Q: How does a small protein grip an exposed strand edge, where backbone groups need hydrogen-bond partners amid greasy and charged side chains? That is the problem posed by this Cu-Zn family superoxide dismutase from Rhodobacterales.

The target: MTRLSLMTAAALGFASPVIAADSAAMAMMKTAQGADAGVVQIRQAGDGTLFQAELSGLAPGWHSFHVHEAGRCDDGFQAAGGHYAPAGNDHGLMAEGGAHAGDLPNIYVHSNGEAKAEFYSARLSIIGGDAPMMDEEGSAIVIHAQPDTYETEAEAGDRVACGVISQTK

The starting 63-residue minibinder: MDYDYVLVQIYDDDDGYIVEGYYKRRGEPRLERDPPRRAPTLEEARAAREAFLARFPALRRRR

A: The starting design lays its first strand along that edge, with a helix and a loop on the flanks. All structures and outcomes here are computed predictions, not experimental findings.

Q: The binder's Val6 makes a backbone hydrogen bond with target Ala122. After Val6Phe, how does it compare with the starting design?

A: It is predicted to bind far worse, and the swap is dropped. No reliable pose emerges, so contacts cannot explain why.

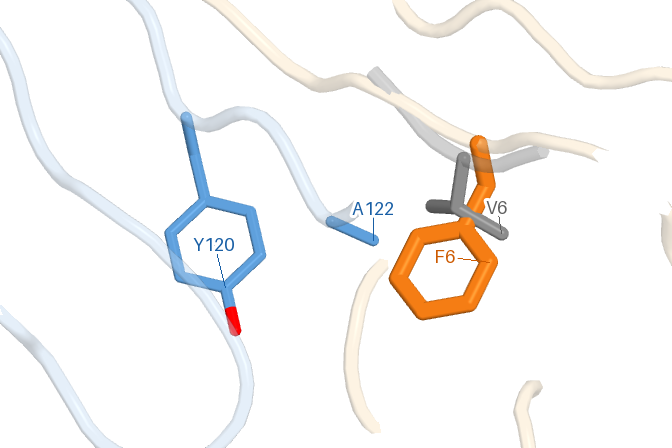
Val6Phe overlaid on the earlier pose near Tyr120 and Ala122, with the old side chain gray, the new orange and target residues blue. These views use one predicted model apiece and draw its polar contacts as dashes; the text goes by what most predictions agree on, which may be fewer bonds.

Q: Now Val6Phe comes with Leu7Ile and Leu53Ile. Leu7 touches target Pro105 and Ser121, and the helix's Leu53 touches target Tyr120. Better or worse?

A: Better, by prediction, making this the incumbent, the design to beat. Phe6 keeps the backbone bond and covers target Tyr120 and Ala122, Ile7 meets Leu104 and Pro105, and Ile53 stays on Tyr120. Since Phe6 failed alone, its fit apparently depends on its neighbors.

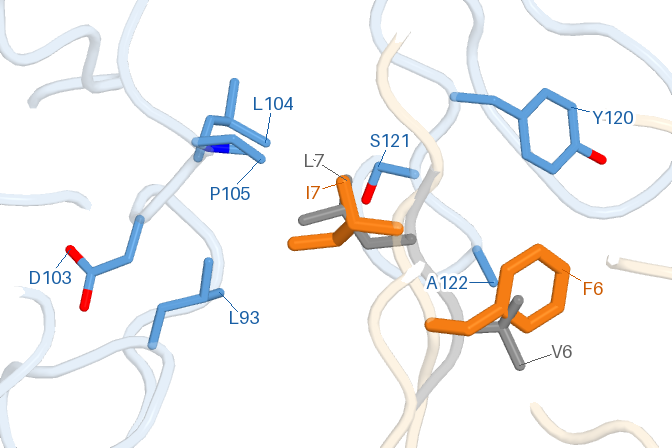
Leu7Ile and Val6Phe with target Leu104, Pro105, Tyr120 and Ala122.

Q: Ile7 rests on target Leu104 and Pro105, and the loop's Leu31 on target Leu93 and Met94. Should Ile7Glu and Leu31Glu go into affinity maturation?

A: No; predicted binding falls sharply, without a trustworthy pose. Pressing carboxylates against greasy surfaces is probably costly, though either swap could be responsible.

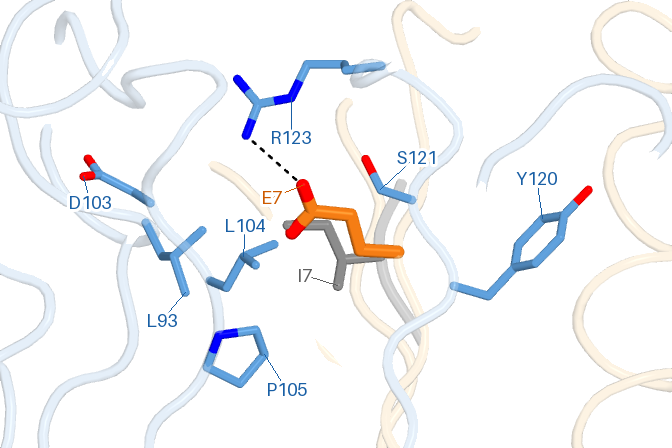
Ile7Glu near target Leu93, Leu104 and Pro105.

Q: Gln9 touches target Pro105 and Phe119 and hydrogen-bonds to the Asn106 backbone. Does the Gln9Ala variant hold on as well?

A: Yes, and even better in the model, so it becomes the incumbent. Ala9 loses the hydrogen bond but keeps both nonpolar contacts. A methyl group may suit this spot better than a longer side chain with an amide to bury.

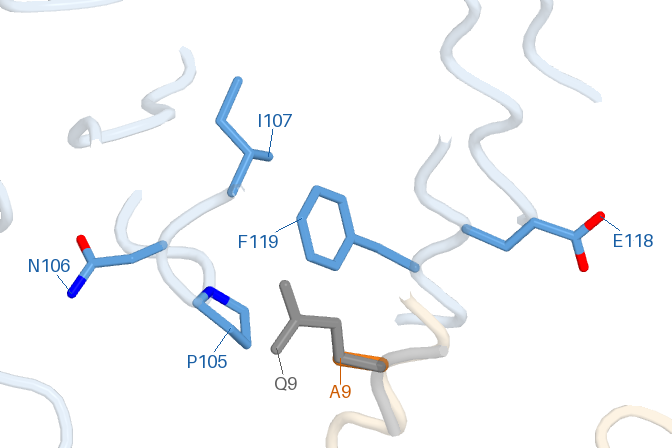
Gln9Ala with target Pro105, Asn106 and Phe119.

Q: On the helix, Leu42 grazes target Glu118, Arg49 forms a salt bridge with it, and Ile53 touches target Tyr120. How does Leu42His, Arg49Ile and Ile53Arg compare?

A: Predicted binding is worse, so the incumbent stays. His42 hydrogen-bonds to target Glu118, Ile49 touches Tyr120, and Arg53 bonds to Tyr120 and pairs with Asp47. These gains may not repay the lost Arg49 bridge.

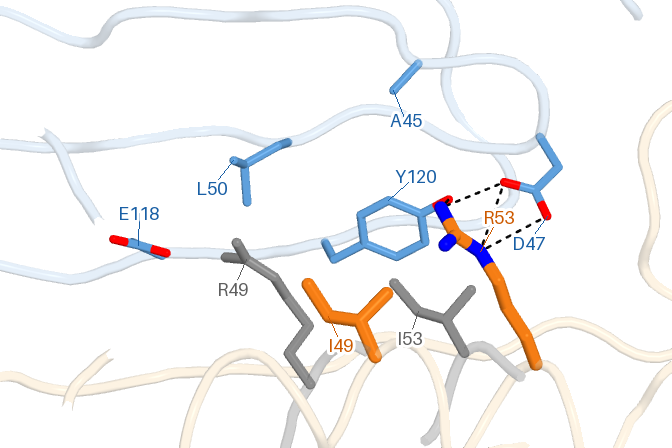
Ile53Arg and Arg49Ile with target Asp47, Glu118 and Tyr120.

Q: Val8 pairs backbones with target Tyr120, Tyr22 on the second strand touches target Met94 and Pro105, and Arg62 has no lasting contact. Do Val8Asn, Tyr22Phe and Arg62Phe help or hurt?

A: Neither; modelled binding is about equal, and none is kept. Asn8 preserves the backbone bond, Phe22 adds target Leu93 and Tyr150, and Phe62 reaches Asp47 and Ser125. More contacts need not mean a better design.

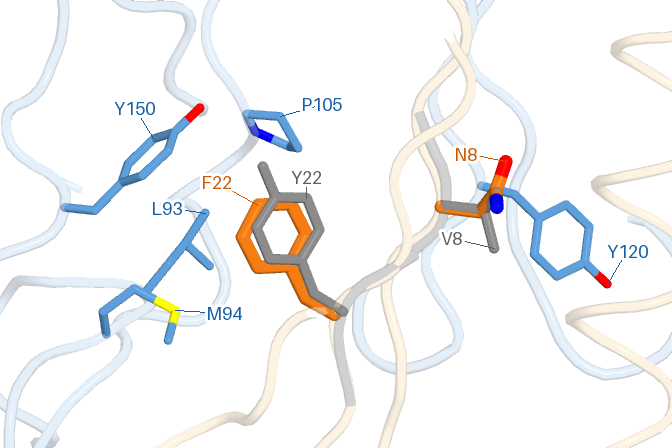
Tyr22Phe and Val8Asn with target Leu93, Met94, Pro105, Tyr120 and Tyr150.

Q: Phe6 and Ile53 touch target Tyr120, while Ala9 meets target Pro105 and Phe119. Should the reversions Phe6Val, Ala9Gln and Ile53Leu go forward?

A: No; they are predicted to weaken binding greatly. Gln9 regains its bond to target Asn106 and Leu53 still touches Tyr120, but Val6 does not. The loss fits the earlier preference for Ala9, and poorer coverage of Tyr120 may add to it.

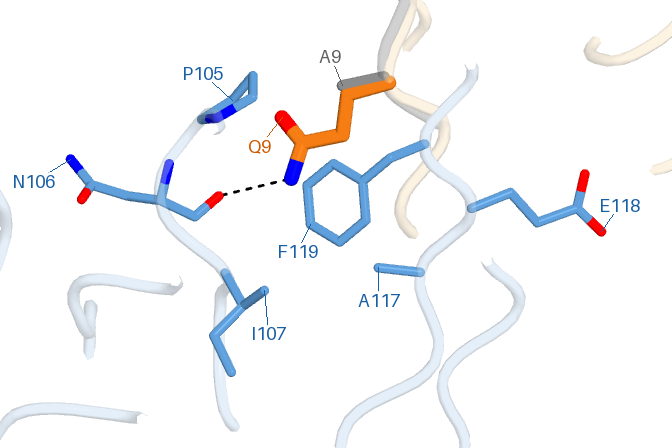
Ala9Gln with target Pro105, Asn106 and Phe119.

Q: Farther along the first strand, Tyr11 touches target Trp62 and Asp13 brushes target His110. With Tyr11Asn and Asp13Leu, does the binder hold on as well?

A: Better still, by prediction, giving a new incumbent. Asn11 touches target Trp62, Ile107 and Tyr108 and hydrogen-bonds to the backbone of Asn106 and Tyr108. Leu13 lies against Trp62 and Tyr108. The amide plausibly satisfies exposed backbone while leucine covers the rings, but neither swap is tested alone.

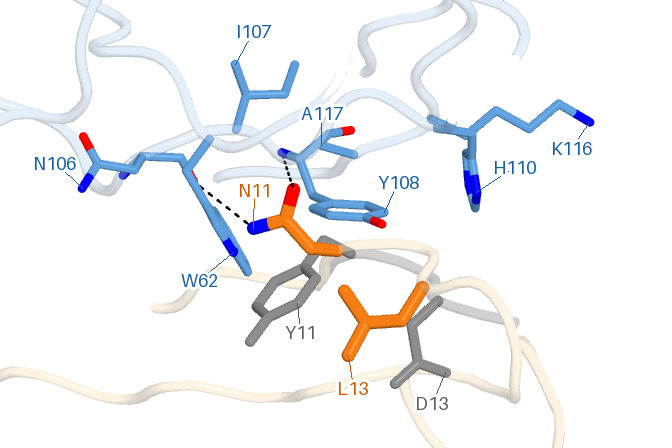
Tyr11Asn and Asp13Leu with target Trp62, Asn106, Ile107 and Tyr108.

Q: Arg49 bridges to target Glu118, and Arg60, on the second helix, to target Asp47. How does the binder compare after Arg49Asp and Arg60Lys?

A: It is expected to bind worse, and both are dropped. Asp49 loses contact, Lys60 touches target Asp47 without a bridge, and Ile53 leaves Tyr120. An acid near Glu118 is probably repelled.

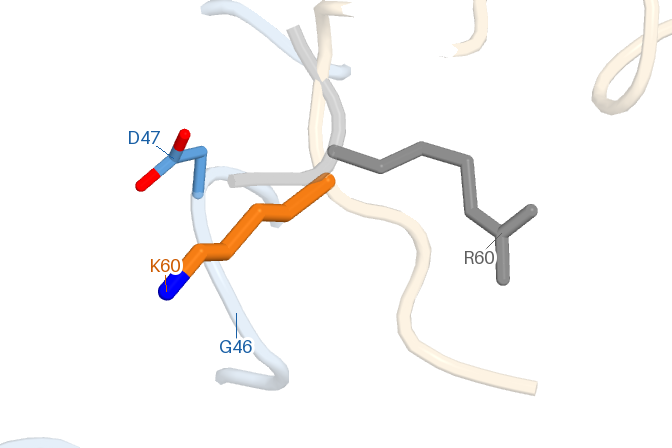
Arg60Lys with target Gly46 and Asp47.

Q: Leu13 covers target Trp62 and Tyr108, Asp14 hydrogen-bonds to target Tyr108 and His110, and Arg60 pairs with target Asp47. Are Leu13Ala, Asp14Glu and Arg60Leu better or worse?

A: Neither; predicted binding is similar, and the incumbent stands. Ala13 and Leu60 hardly reach the target, while Glu14 touches its Tyr108 and His110 and bonds to the Ser111 backbone. Leu13 and Arg60 look dispensable, unless Glu14 compensates.

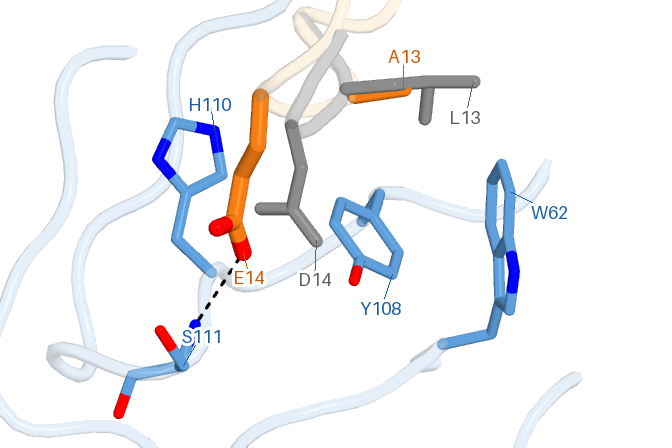
Asp14Glu and Leu13Ala with target Trp62, Tyr108, His110 and Ser111.

Q: Val8 lies against target Tyr120, and Ala9 against target Pro105 and Phe119. Should Val8Trp and Ala9Trp be adopted?

A: No; computed binding is far worse. Trp8 spans target Glu118 to Tyr120 and Trp9 reaches Phe65 and Leu104, but Ile53 loses Tyr120. Two bulky rings may crowd the paired strands.

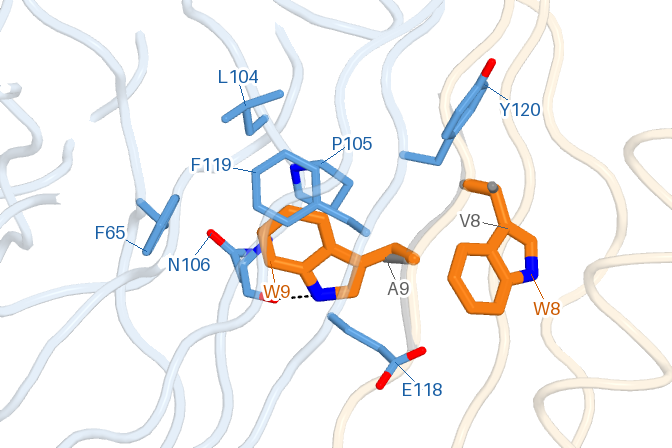
Ala9Trp and Val8Trp with target Phe65, Leu104, Pro105, Phe119 and Tyr120.

Q: Phe6 covers target Tyr120 and Ala122, and Leu13 target Trp62 and Tyr108. Does the Phe6Ile, Leu13Glu variant hold on as well?

A: Just as well, by prediction, so the incumbent remains. Ile6 keeps target Tyr120 and the backbone bond to Ala122, while Glu13 touches only Tyr108. Position 6 seemingly needs no ring, and position 13 looks permissive.

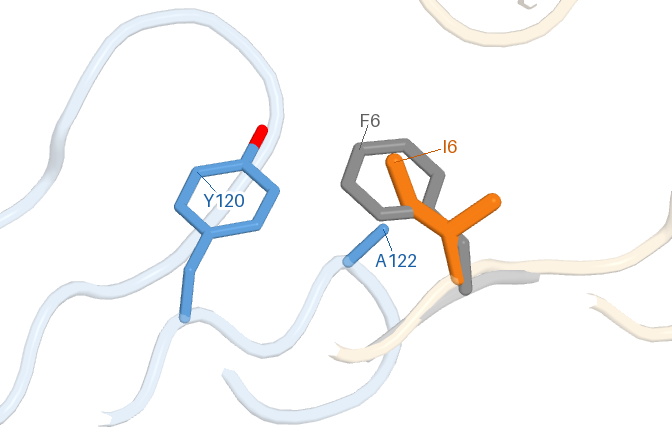
Phe6Ile with target Tyr120 and Ala122.

Q: The loop's Arg30 hydrogen-bonds to the target's Met94 backbone and bridges to its Glu96. How does Arg30Lys compare?

A: Modelled binding is comparable, and the swap is not kept. Lys30 lies along target Met94, Ala95 and Glu96 without either polar bond, suggesting that those bonds add little.

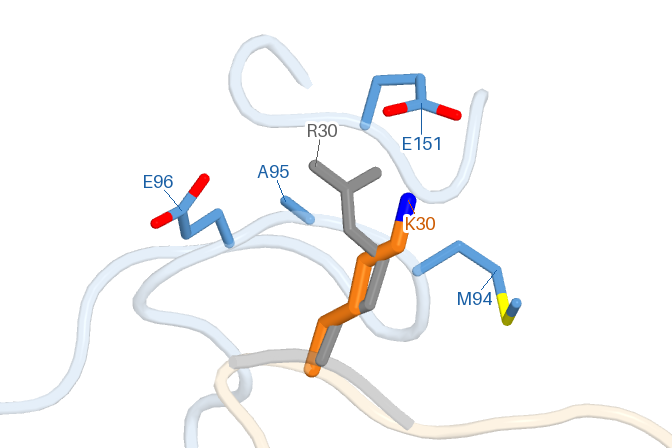
Arg30Lys with target Met94, Ala95 and Glu96.

Q: Glu32, on the third strand, only skims target Met94. Is Glu32Arg better or worse?

A: Neither; the prediction is about equal, and Glu32 stays. Arg32 makes no persistent contact, so charge here probably matters little.

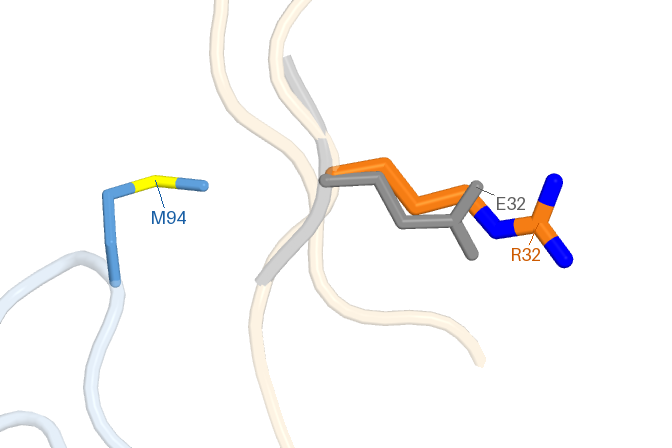
Glu32Arg near target Met94.

Q: Ala9 meets target Pro105 and Phe119, Asp14 target Tyr108 and His110, and Leu31 target Leu93. Should Ala9Phe, Asp14Glu and Leu31Ile go forward?

A: No; predicted binding drops steeply. Phe9 adds target Glu118, Glu14 bonds to Ser111 and Ile31 adds Met94, but the binder's Pro29 loses its backbone bond to target Gly97. Glu14 appeared earlier without evident harm, so bulk at position 9 is a likely cause, though Ile31 may contribute.

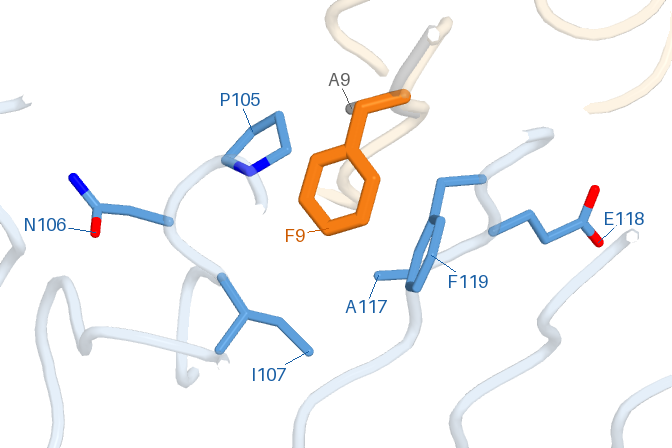
Ala9Phe with target Pro105, Glu118 and Phe119.

Q: Tyr5 touches and hydrogen-bonds to target Arg123, Arg33 touches target Met94, and Arg46 bridges to target Glu118. Does the binder hold on as well with Tyr5Arg, Arg33Tyr and Arg46Lys?

A: No, it holds less well in the model, and the incumbent stays. Tyr33 and Lys46 preserve those contacts, but Arg5 turns toward target Leu93, Gly98 and Ala99, and Pro29 again loses Gly97. Repulsion from Arg123 may redirect Arg5.

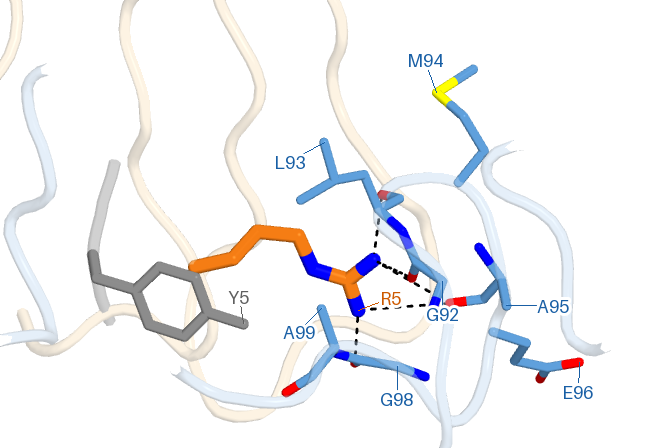
Tyr5Arg near target Leu93, Gly98 and Ala99, with the old binder overlaid on the new pose.

Q: Which design comes out best?

A: The one carrying Val6Phe, Leu7Ile, Gln9Ala, Tyr11Asn, Asp13Leu and Leu53Ile. It is predicted to bind far better than the start, with a confidently modelled interface.

Its sequence: MDYDYFIVAINDLDDGYIVEGYYKRRGEPRLERDPPRRAPTLEEARAAREAFIARFPALRRRR

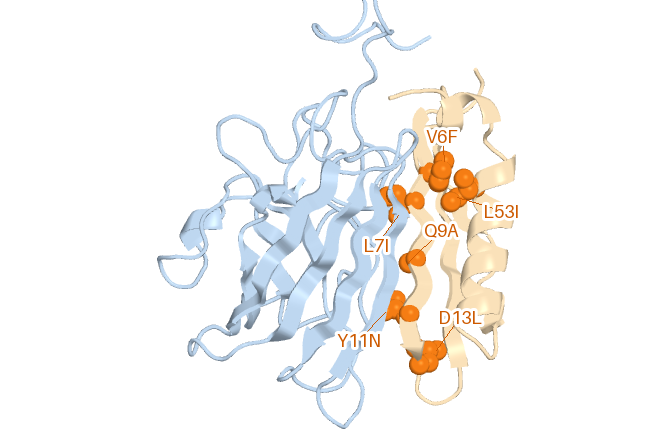
The final complex, target pale blue and binder pale orange, with side chains that differ from the start as orange spheres.

Q: What does this target want from a binder?

A: The predictions favor a strand whose positions 6, 8, 10 and 12 pair with the backbone of target Ala122, Tyr120, Glu118 and Lys116. Nonpolar side chains at binder positions 6 and 53 cover target Tyr120, and those at 7, 22 and 31 meet the target's Leu93, Met94, Leu104 and Pro105.

The clearest preference is a small side chain, alanine, at binder position 9. Asn11 appears to suit the backbone of target Asn106 and Tyr108, and positive charges at binder positions 46 and 49 complement target Glu118. Binder positions 13, 30, 32 and 60 look tolerant.

The predictions argue against large rings at position 9, acids on the greasy patch and removing Arg49, although each warning rests on combined swaps.